# An antibody against a helical face of a DUF4404 protein

How can antibody loops grip a helical surface on which oily and polar side chains lie side by side? The target, a DUF4404 domain-containing protein from a Chthoniobacterales bacterium, offers F69, L86 and L96 for packing. Among them sit groups such as E88, H92 and Q99, which are costly to bury without a polar partner. Every structure and binding outcome here comes from computation, and none from measurement.

Target sequence: MRSIRRTEARSPTTMIEDRIEVIESTLVQAQNIPGDRKAELLKLVAELRSEVRKLAETHRDEASSIASFAEVSAHEVSRSQKNTQLAETALHGLHLSVQGLEESHPVIVGIVNRFATALSNMGL

Starting antibody Fv: VH: QVQLVQSGAEVKKPGASVKVSCKASGYTFTKYSINWVRQAPGQGLEWIGVINLALGRIWLDQKFKDRVTITVDKSTSTAYMELSSLRSEDTAVYYCARSRRGTYTMLYWGQGTLVTVSS VL: EIVLTQSPATLSLSPGERATLSCRASESVKLVDFNFLNWFQQKPGQPPKLLIHAASRLQSGVPSRFSGSGSGTDFTLTISSLEPEDFAVYFCQQLLISTSTFGGGTKVEIK

Predicted complex (target, then binder):
């Protein structure tokens, strides 16, 4: 794949928001998620979007990692034929992505922890 | 001030079972995973298994799957590892170790429990 | 199963020298941008002590002379200038998959 980039600025925040939209569509389309669980997860994704936008203004790499692991986690947990080990590893990465933010950004850490827990409860 | 305190040393005969306890304090017990690791004299570290208390899931190394049972008592914040059908090669120091929240990275370790298996 | 091979088995050095310890994984232990690899130090009669997590992230309270590097399958622990308390055994550990494994260890001993 060629790495030619446009002259347009493309911020990590924009790429992060694209990943959040992928998470939403993955969860909406998942066949193995009961409707009440899906609603809970989508509410957490909305909270995640808001807080990741804020974080990206000062902690771009952390915000990018949170979005990336949230996407992989949602994908691996939503698969009909799960690889349980890979799903748990992805959730582990999601927890690692907020490591060190506990004191400075408790809100996003709390949302990430709740989101990871909710995904875990979907049949790991 | 996270602390893991393990039960005392044990001497067992081949074919017996041993149950090692690991009492946790200084944190919310149910929010962290507890790993079990052993070390035979003069040898390296061998991972046995983990309980993810938040999920209630247990993972064991395949080598131990048929002989190890991991349990917890939430009311006493104590984890247990039971190894059955003991052999002389099971002689080792057995450790419990608490993870970081949401991970399996072993940050806090118990003092170790020597289990000696001899005829 | 992911096998971790540490080399050398024994590293004989003097205080003040640089120590370089290798850990090689049979399969990649990287997912996205994280390497699921830890380094531990163990002294006789003591439990292991976490030094490095995520391949390169120094655990709080660990001296800055310790550093970790590498990605995917090849990892290195470096001690820039050995202190007397650094003569110990060092283990790498992977936790990419739910069944974690340790390397065989490298003993750093006084020459």
């Amino acid at each position: 794949m060629r790495s030619i980039r446009r002259t347009e600025a493309r911020s990590p925040t924009t790429m992060i928001e694209d990943r959040i939209e992928v998470i939403e569509s993955t969860l909406v389309q998942a066949q193995n998620i009961p409707g009440d669980r899906k609603a809970e997860l989508l509410k957490l994704v909305a909270e995640l979007r808001s807080e990741v936008r804020k974080l990206a203004e000062t902690h771009r790499d952390e915000a990018s990692s949170i979005a990336s692991f949230a996407e992989v986690s949602a994908h691996e947990v939503s698969r009909s034929q799960k690889n349980t080990q890979l799903a748990e590893t992805a959730l582990h990465g999601l927890h690692l992505s907020v490591q060190g933010l506990e004191e400075s950004h408790p809100v996003i850490v709390g949302i990430v922890n709740r989101f990871a827990t909710a995904l875990s409860n979907m049949g790991l | 001030q996270v602390q893991l305190v393990q039960s005392g040393a044990e001497v067992k005969k081949p074919g017996a079972s041993v149950k090692v306890s690991c009492k946790a304090s200084g944190y919310t017990f149910t929010k962290y995973s507890i790993n079990w690791v052993r070390q035979a004299p003069g040898q390296g570290l061998e991972w046995i298994g983990v309980i993810n208390l938040a999920l209630g899931r247990i993972w064991l190394d395949q080598k131990f799957k048929d002989r190890v049972t991991i349990t917890v008592d939430k009311s006493t914040s104590t984890a247990y590892m039971e190894l059955s059908s003991l052999r002389s090669e099971d002689t080792a120091v057995y450790y419990c170790a608490r993870s970081r929240r949401g991970t399996y990275t072993m940050l806090y370790w118990g003092q170790g429990t020597l289990v000696t298996v001899s005829s | 199963e992911i096998v971790l091979t540490q080399s050398p088995a024994t590293l004989s050095l003097s205080p003040g020298e640089r120590a370089t310890l290798s850990c090689r994984a049979s399969e990649s232990v990287k997912l996205v941008d994280f390497n699921f690899l830890n380094w531990f130090q163990q002294k006789p009669g003591q439990p292991p002590k976490l030094l490095i997590h995520a391949a390169s992230r120094l655990q709080s309270g660990v001296p800055s002379r310790f550093s970790g590097s590498g990605s995917g399958t090849d990892f290195t622990l470096t001690i820039s200038s050995l202190e007397p308390e650094d003569f110990a055994v060092y283990f790498c550990q992977q936790l990419l998959i739910s069944t974690s494994t340790f390397g065989g260890g490298t003993k750093v001993e006084i020459k």

Binder residues are marked HC (heavy chain) or LC (light chain), and unmarked residues belong to the target. Numbering runs sequentially along each chain.

At the start, CDR-L1 lies across F69, T89 and L96. HC W59 and HC Y104 hydrogen-bond to E88, while HC R57 reaches the target's last residue, L124. Each candidate is built on and compared with the current lead, initially this starting design.

## The heavy-chain loops and the target's C-terminal region

In which direction does HC R101->Y shift affinity? Downward; predicted affinity drops steeply. The arginine, in CDR-H3, only grazes N113, yet with tyrosine there the complex cannot be modelled with confidence. So slight a contact does not explain the loss, though a rigid aromatic ring may suit this loop less well than a flexible, charged chain.

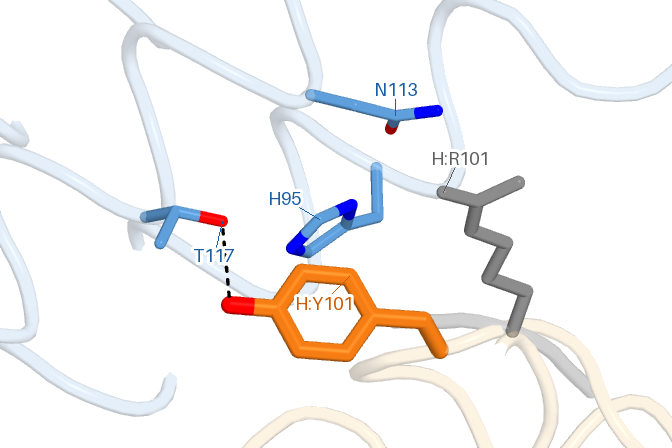
HC R101->Y is shown near target H95, N113 and T117, with the old side chain gray, the new one orange and target residues blue. Each close-up shows one of several predicted models, with close polar atoms joined by dashes; the text counts only contacts that most of the models share.

Does HC R57->Q hurt or help binding? It is predicted to hurt badly. This CDR-H2 arginine lies against L124 and hydrogen-bonds to its backbone, and the glutamine candidate has no reliable bound structure. Glutamine can also donate hydrogen bonds, so polarity alone appears insufficient here.

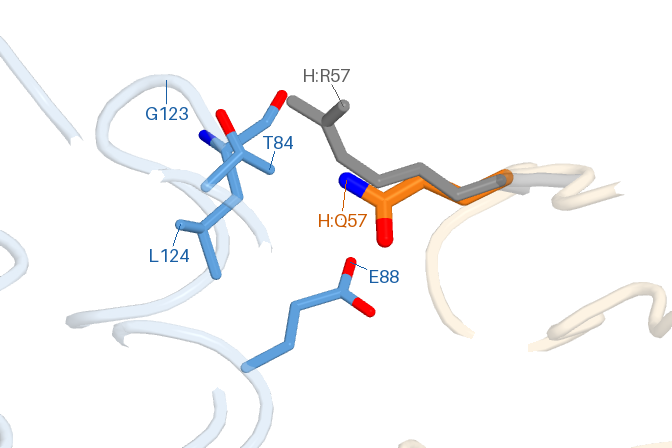
HC R57->Q is laid onto the earlier design's pose, near target T84, E88, G123 and L124.

After HC R100->F, HC R101->Y and LC S98->M, does the antibody bind more or less avidly? Far less avidly, the prediction suggests. HC R100 starts with a hydrogen bond to Q99 that phenylalanine cannot make, and LC S98, in CDR-L3, just brushes Q85 and E88. No dependable pose emerges. The tyrosine is already damaging alone, so the other two mutations cannot be judged separately.

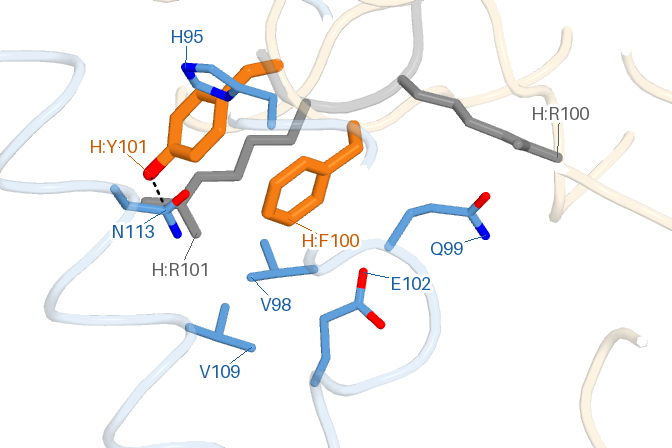
HC R100->F and HC R101->Y are shown with target H95, V98, Q99, E102, V109 and N113.

Is binding preserved with HC R57->F, LC I97->Y and LC S98->E? No, the modelled binding is greatly reduced, and the antibody's placement becomes uncertain. Phenylalanine cannot replace the arginine's hydrogen bond to L124, tyrosine adds bulk where LC I97 rests on Q85, and the glutamate may bring a negative charge close to E88. Any of these could contribute.

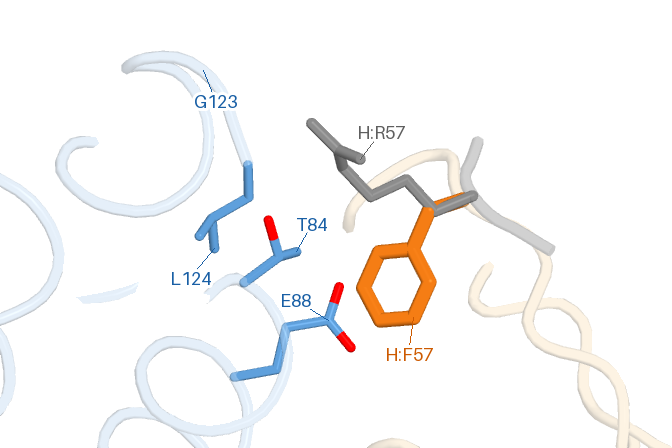
HC R57->F is laid onto the earlier design's pose beside target T84, E88, G123 and L124.

HC R57->H, HC R101->K and HC T105->E: keep or toss? Keep; predicted binding improves, and this candidate becomes the current lead. HC H57 retains the packing and backbone hydrogen bond at L124 and adds a hydrogen bond to E88. Its compact polar ring seems well placed to bridge the two. In CDR-H3, HC K101 grazes H95 instead of N113, and HC E105 grazes L96 where the threonine brushed H92.

Elsewhere, Q99 trades its hydrogen bond with HC R100 for bonds with LC H53 and LC R57, and LC F34 settles onto G93. The gain belongs to the three mutations as a group.

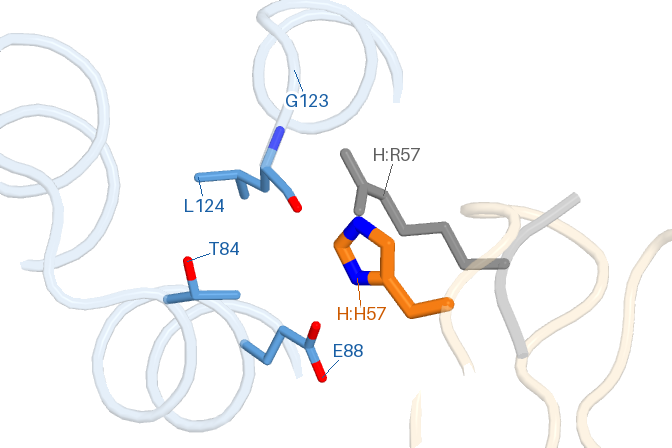
HC R57->H is shown with target T84, E88, G123 and L124.

## Around Q99 and the central helix

Does binding rise after LC H53->Q? No, it is expected to fall. This framework histidine hydrogen-bonds to Q99, whereas glutamine only skims H92, L96 and Q99. Farther off, HC H57 loses its bond to E88, and HC L55 slides from E88 and S120 onto L124. The ring may hold a polar atom in position more firmly than a flexible amide does.

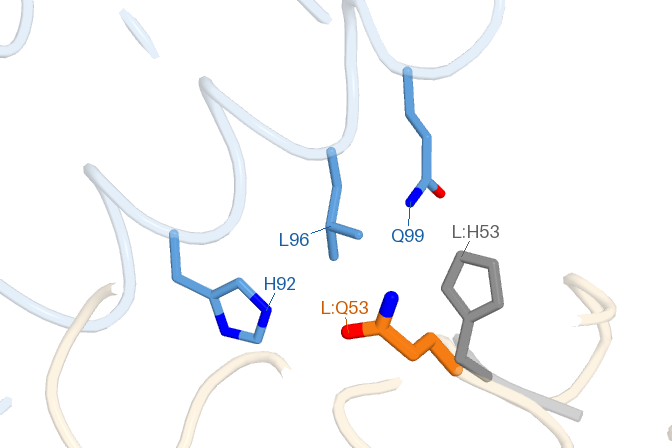
LC H53->Q is shown with target H92, L96 and Q99.

Which way does affinity move with HC R100->Q, LC F36->T and LC L96->Y? Sharply downward in the prediction, with no trustworthy pose. In the current lead, HC R100 hardly reaches Q99, LC F36 covers F69, T89 and G93, and the backbone of LC L96 hydrogen-bonds to T89. Shrinking the phenylalanine plausibly leaves a gap, and the tyrosine could disturb CDR-L3, but the effects cannot be separated.

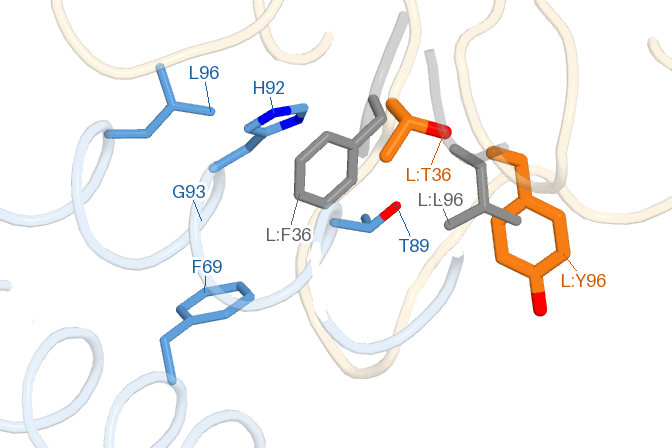
LC F36->T and LC L96->Y are laid onto the earlier design's pose, with target F69, T89, H92, G93 and L96.

Does HC G102->A help or hurt? It hurts the computed binding severely. The CDR-H3 glycine sits lightly against L91, H92 and H95. Alanine instead presses on E88, while HC W59 loses both its packing and its hydrogen bond there and HC L55 leaves S120. Even one methyl group seems to reposition the antibody, perhaps because the loop needs glycine's small size or backbone freedom.

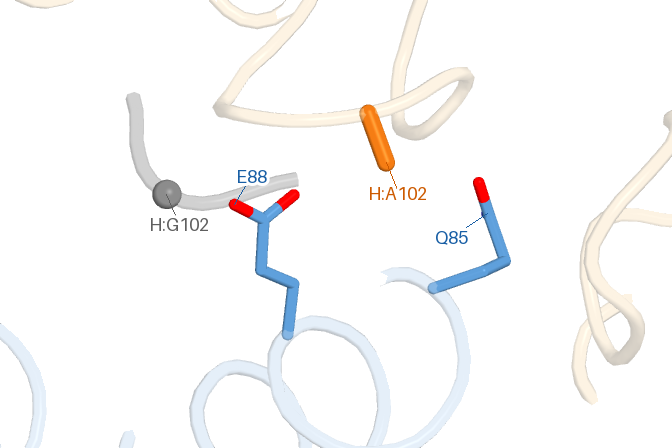
HC G102->A is shown near target Q85 and E88, with the old binder laid onto the new pose.

## The F69 patch and CDR-H3

With LC V32->F, is binding more or less avid? Much less avid, according to the model. This CDR-L1 valine touches F69, and phenylalanine extends the contact to S68 and V72. However, LC L31 comes off L86, LC F34 comes off G93, and LC D33 loses its hydrogen bond to S65. The ring apparently gains its contacts by unseating the rest of the loop.

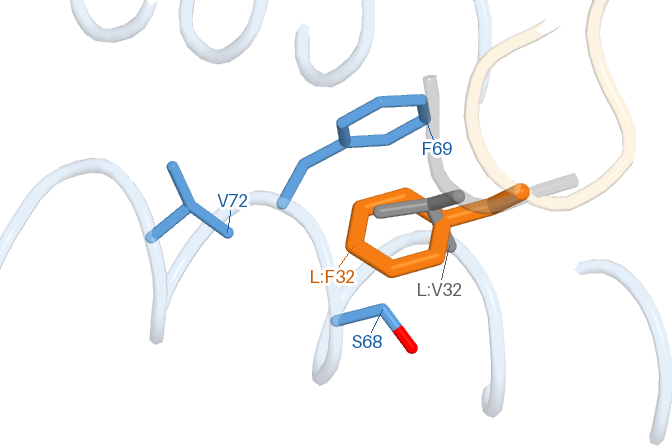
LC V32->F is shown against target S68, F69 and V72.

Does binding survive HC T103->I intact? No, it is predicted to weaken. The threonine nestles against H92 and L96, while isoleucine holds no lasting contact with the target. HC Y104 gains a hydrogen bond to T89, but HC H57 and HC W59 lose theirs to E88, and HC L55 leaves E88 too. Either the added bulk or the missing hydroxyl could be responsible.

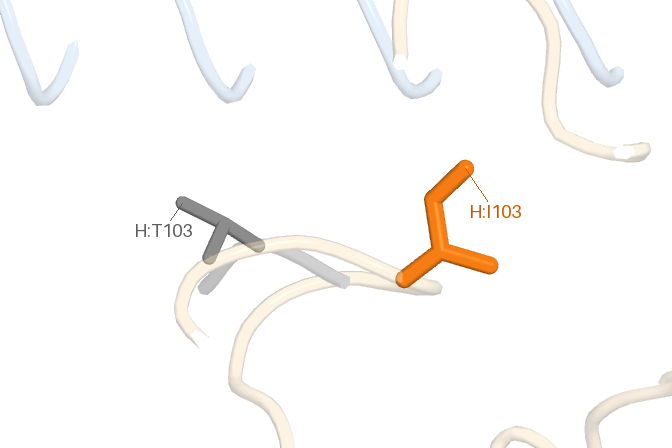
HC T103->I is shown with the old binder laid onto the new pose and no target residue close enough to draw.

Keep or toss LC V32->W? Toss; predicted binding worsens. Tryptophan spreads from the valine's F69 contact to V72, L86, T89 and A90, and HC R100 comes to rest on Q99. Meanwhile LC L31 loses F69, LC F34 loses S97, and the bond from LC D33 to S65 breaks again. Both aromatics seem to displace their neighbors. The larger ring does less harm, so size alone is not the explanation.

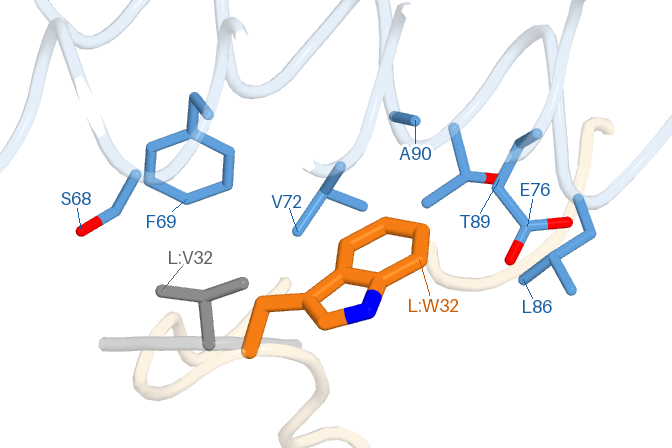
LC V32->W is shown with target S68, F69, V72, E76, L86, T89 and A90.

Does LC F36->Y raise binding? No, predicted binding falls steeply, and no convincing complex forms. The CDR-L1 phenylalanine lies against F69, T89 and G93, and tyrosine adds only a hydroxyl. A likely reading is that this close-packed spot offers that group neither room nor a hydrogen-bond partner.

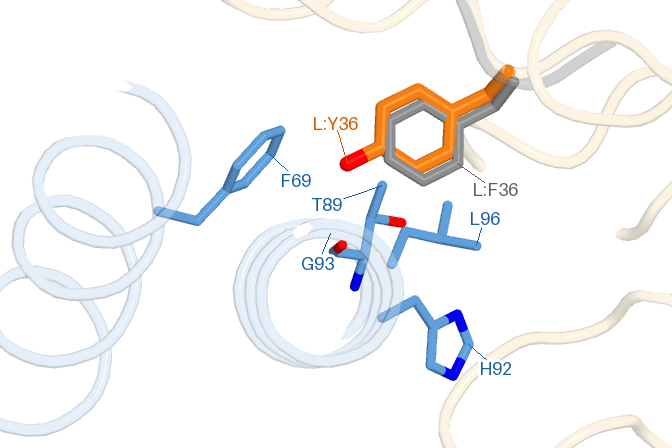
LC F36->Y is laid onto the earlier design's pose, among target F69, T89, H92, G93 and L96.

Where does HC T103->V take affinity? Downward; affinity likely drops. Like isoleucine, valine gives up the threonine's hold on H92 and L96, and HC L55, HC H57 and HC W59 suffer the same losses at E88. New packing of HC L55 on L124 and LC H53 on Q99 does not compensate. Valine nearly matches threonine in size, which points to the hydroxyl, perhaps as a support for the loop, since it shows no hydrogen bond to the target.

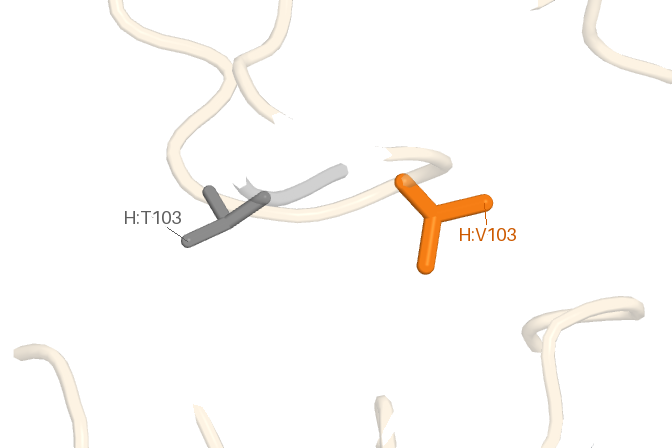
HC T103->V is shown with the old binder laid onto the new pose, with no target residue near enough to appear.

Does HC K101->R hurt or help? It hurts, in the prediction. Lysine scarcely meets H95, whereas the restored arginine packs against L91 and hydrogen-bonds to S120. Yet HC L55 moves from E88 to L124, and HC H57 and HC W59 lose their bonds to E88. Arginine's new contacts seem to cost more than they return. This reversion also suggests that lysine contributes to the earlier three-mutation gain.

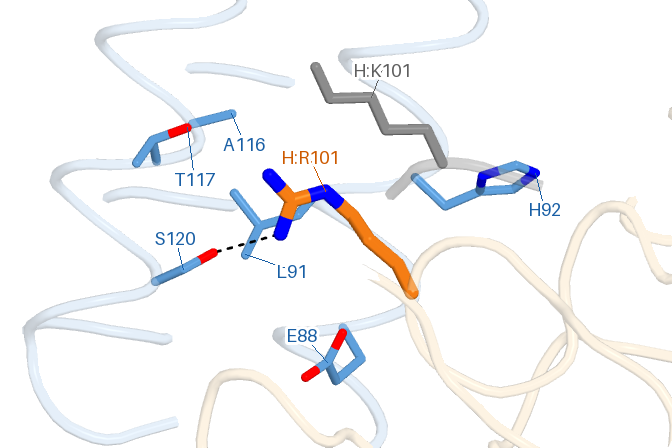
HC K101->R is shown with target E88, L91, H92, A116, T117 and S120.

## The light-chain loops along the helices

After LC L31->F, does the antibody bind more or less avidly? More avidly, the model suggests, and this candidate becomes the current lead. Phenylalanine keeps the leucine's contacts with F69, L86, T89 and A90 and adds V72. LC F36 gives up F69, and HC L55 gains L124. This position already faces the largely hydrophobic patch, so a ring can probably fill it while leaving LC D33 bonded to S65.

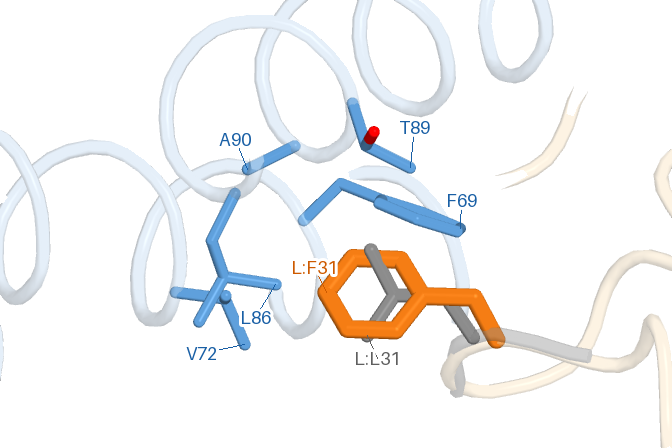
LC L31->F is shown against target F69, V72, L86, T89 and A90.

Is binding preserved with LC L95->D? Preserved and improved, by prediction, so the mutation joins the current lead. The CDR-L3 leucine leans on H92, but aspartate only grazes it, and HC Y104 now packs there. The shorter side chain may make room for the tyrosine, and a carboxylate could suit a nearby histidine. No new hydrogen bond appears, so the reason remains uncertain.

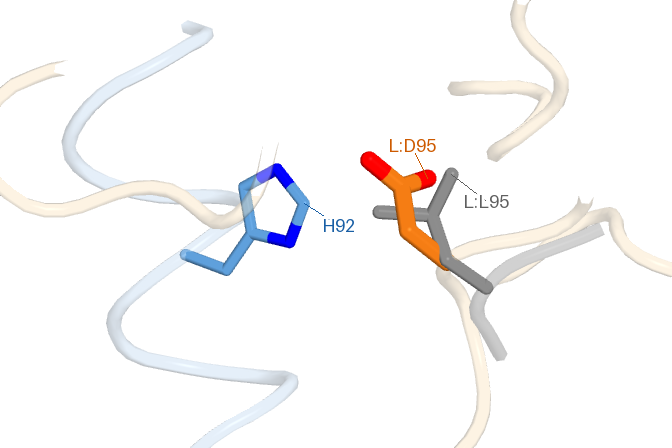
LC L95->D is shown beside target H92.

LC I97->L: keep or toss? Keep; computed binding improves, giving a new lead. In the preceding lead, the isoleucine only brushes Q85. Leucine packs against Q85 and L86, and its backbone hydrogen-bonds to Q85 and T89, while LC L96 gives up its own backbone bond to T89. Moving the side-chain branch away from the backbone probably lets CDR-L3 sit closer to the helix.

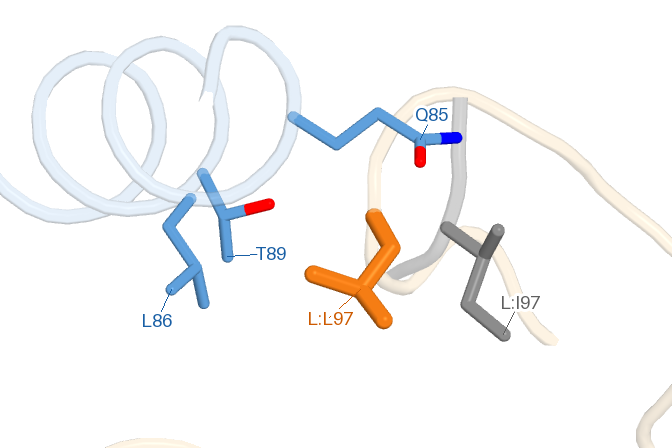
LC I97->L is shown with target Q85, L86 and T89.

## What the site asks of a binder

The best design overall carries HC R57->H, HC R101->K, HC T105->E, LC L31->F, LC L95->D and LC I97->L. It is predicted to bind far better than the starting antibody, with a confidently modelled interface.

Final design: VH: QVQLVQSGAEVKKPGASVKVSCKASGYTFTKYSINWVRQAPGQGLEWIGVINLALGHIWLDQKFKDRVTITVDKSTSTAYMELSSLRSEDTAVYYCARSRKGTYEMLYWGQGTLVTVSS VL: EIVLTQSPATLSLSPGERATLSCRASESVKFVDFNFLNWFQQKPGQPPKLLIHAASRLQSGVPSRFSGSGSGTDFTLTISSLEPEDFAVYFCQQDLLSTSTFGGGTKVEIK

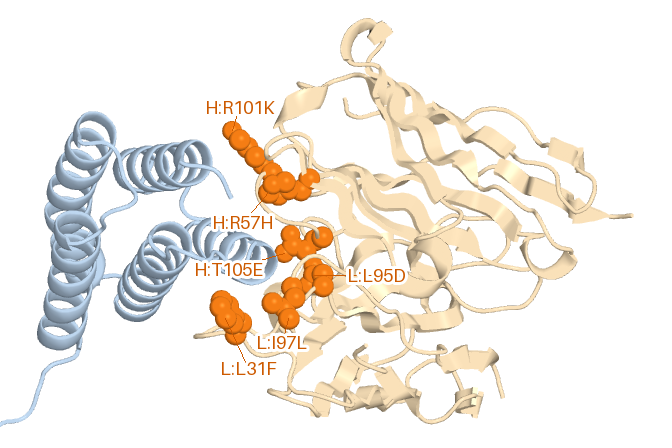
The whole final complex is shown with the target pale blue, the binder pale orange and the side chains that differ from the start as orange spheres.

On the light chain, the predictions favor well-fitted hydrophobic cover: phenylalanine at LC 31 over F69, V72 and L86, a small valine at LC 32, and phenylalanines at LC 34 and LC 36 along the helix bearing L96. Leucine at LC 97 meets Q85 and L86, and a short aspartate is preferred to leucine at LC 95.

The target's polar groups are best served by well-placed partners. E88 takes hydrogen bonds from HC H57, HC W59, HC Y104 and LC S98, Q99 from LC H53 and LC R57, and S65 from LC D33. HC L55 and HC H57 cover L124. In CDR-H3, the models prefer lysine at HC 101, glycine at HC 102 and threonine at HC 103.

They disfavor aromatics at LC 32, tyrosine at LC 36 or HC 101, glutamine at HC 57 or LC 53, and purely hydrophobic replacements for HC T103. Above all, they warn against gaining contacts at one position at the expense of the hydrogen bonds to E88 or S65.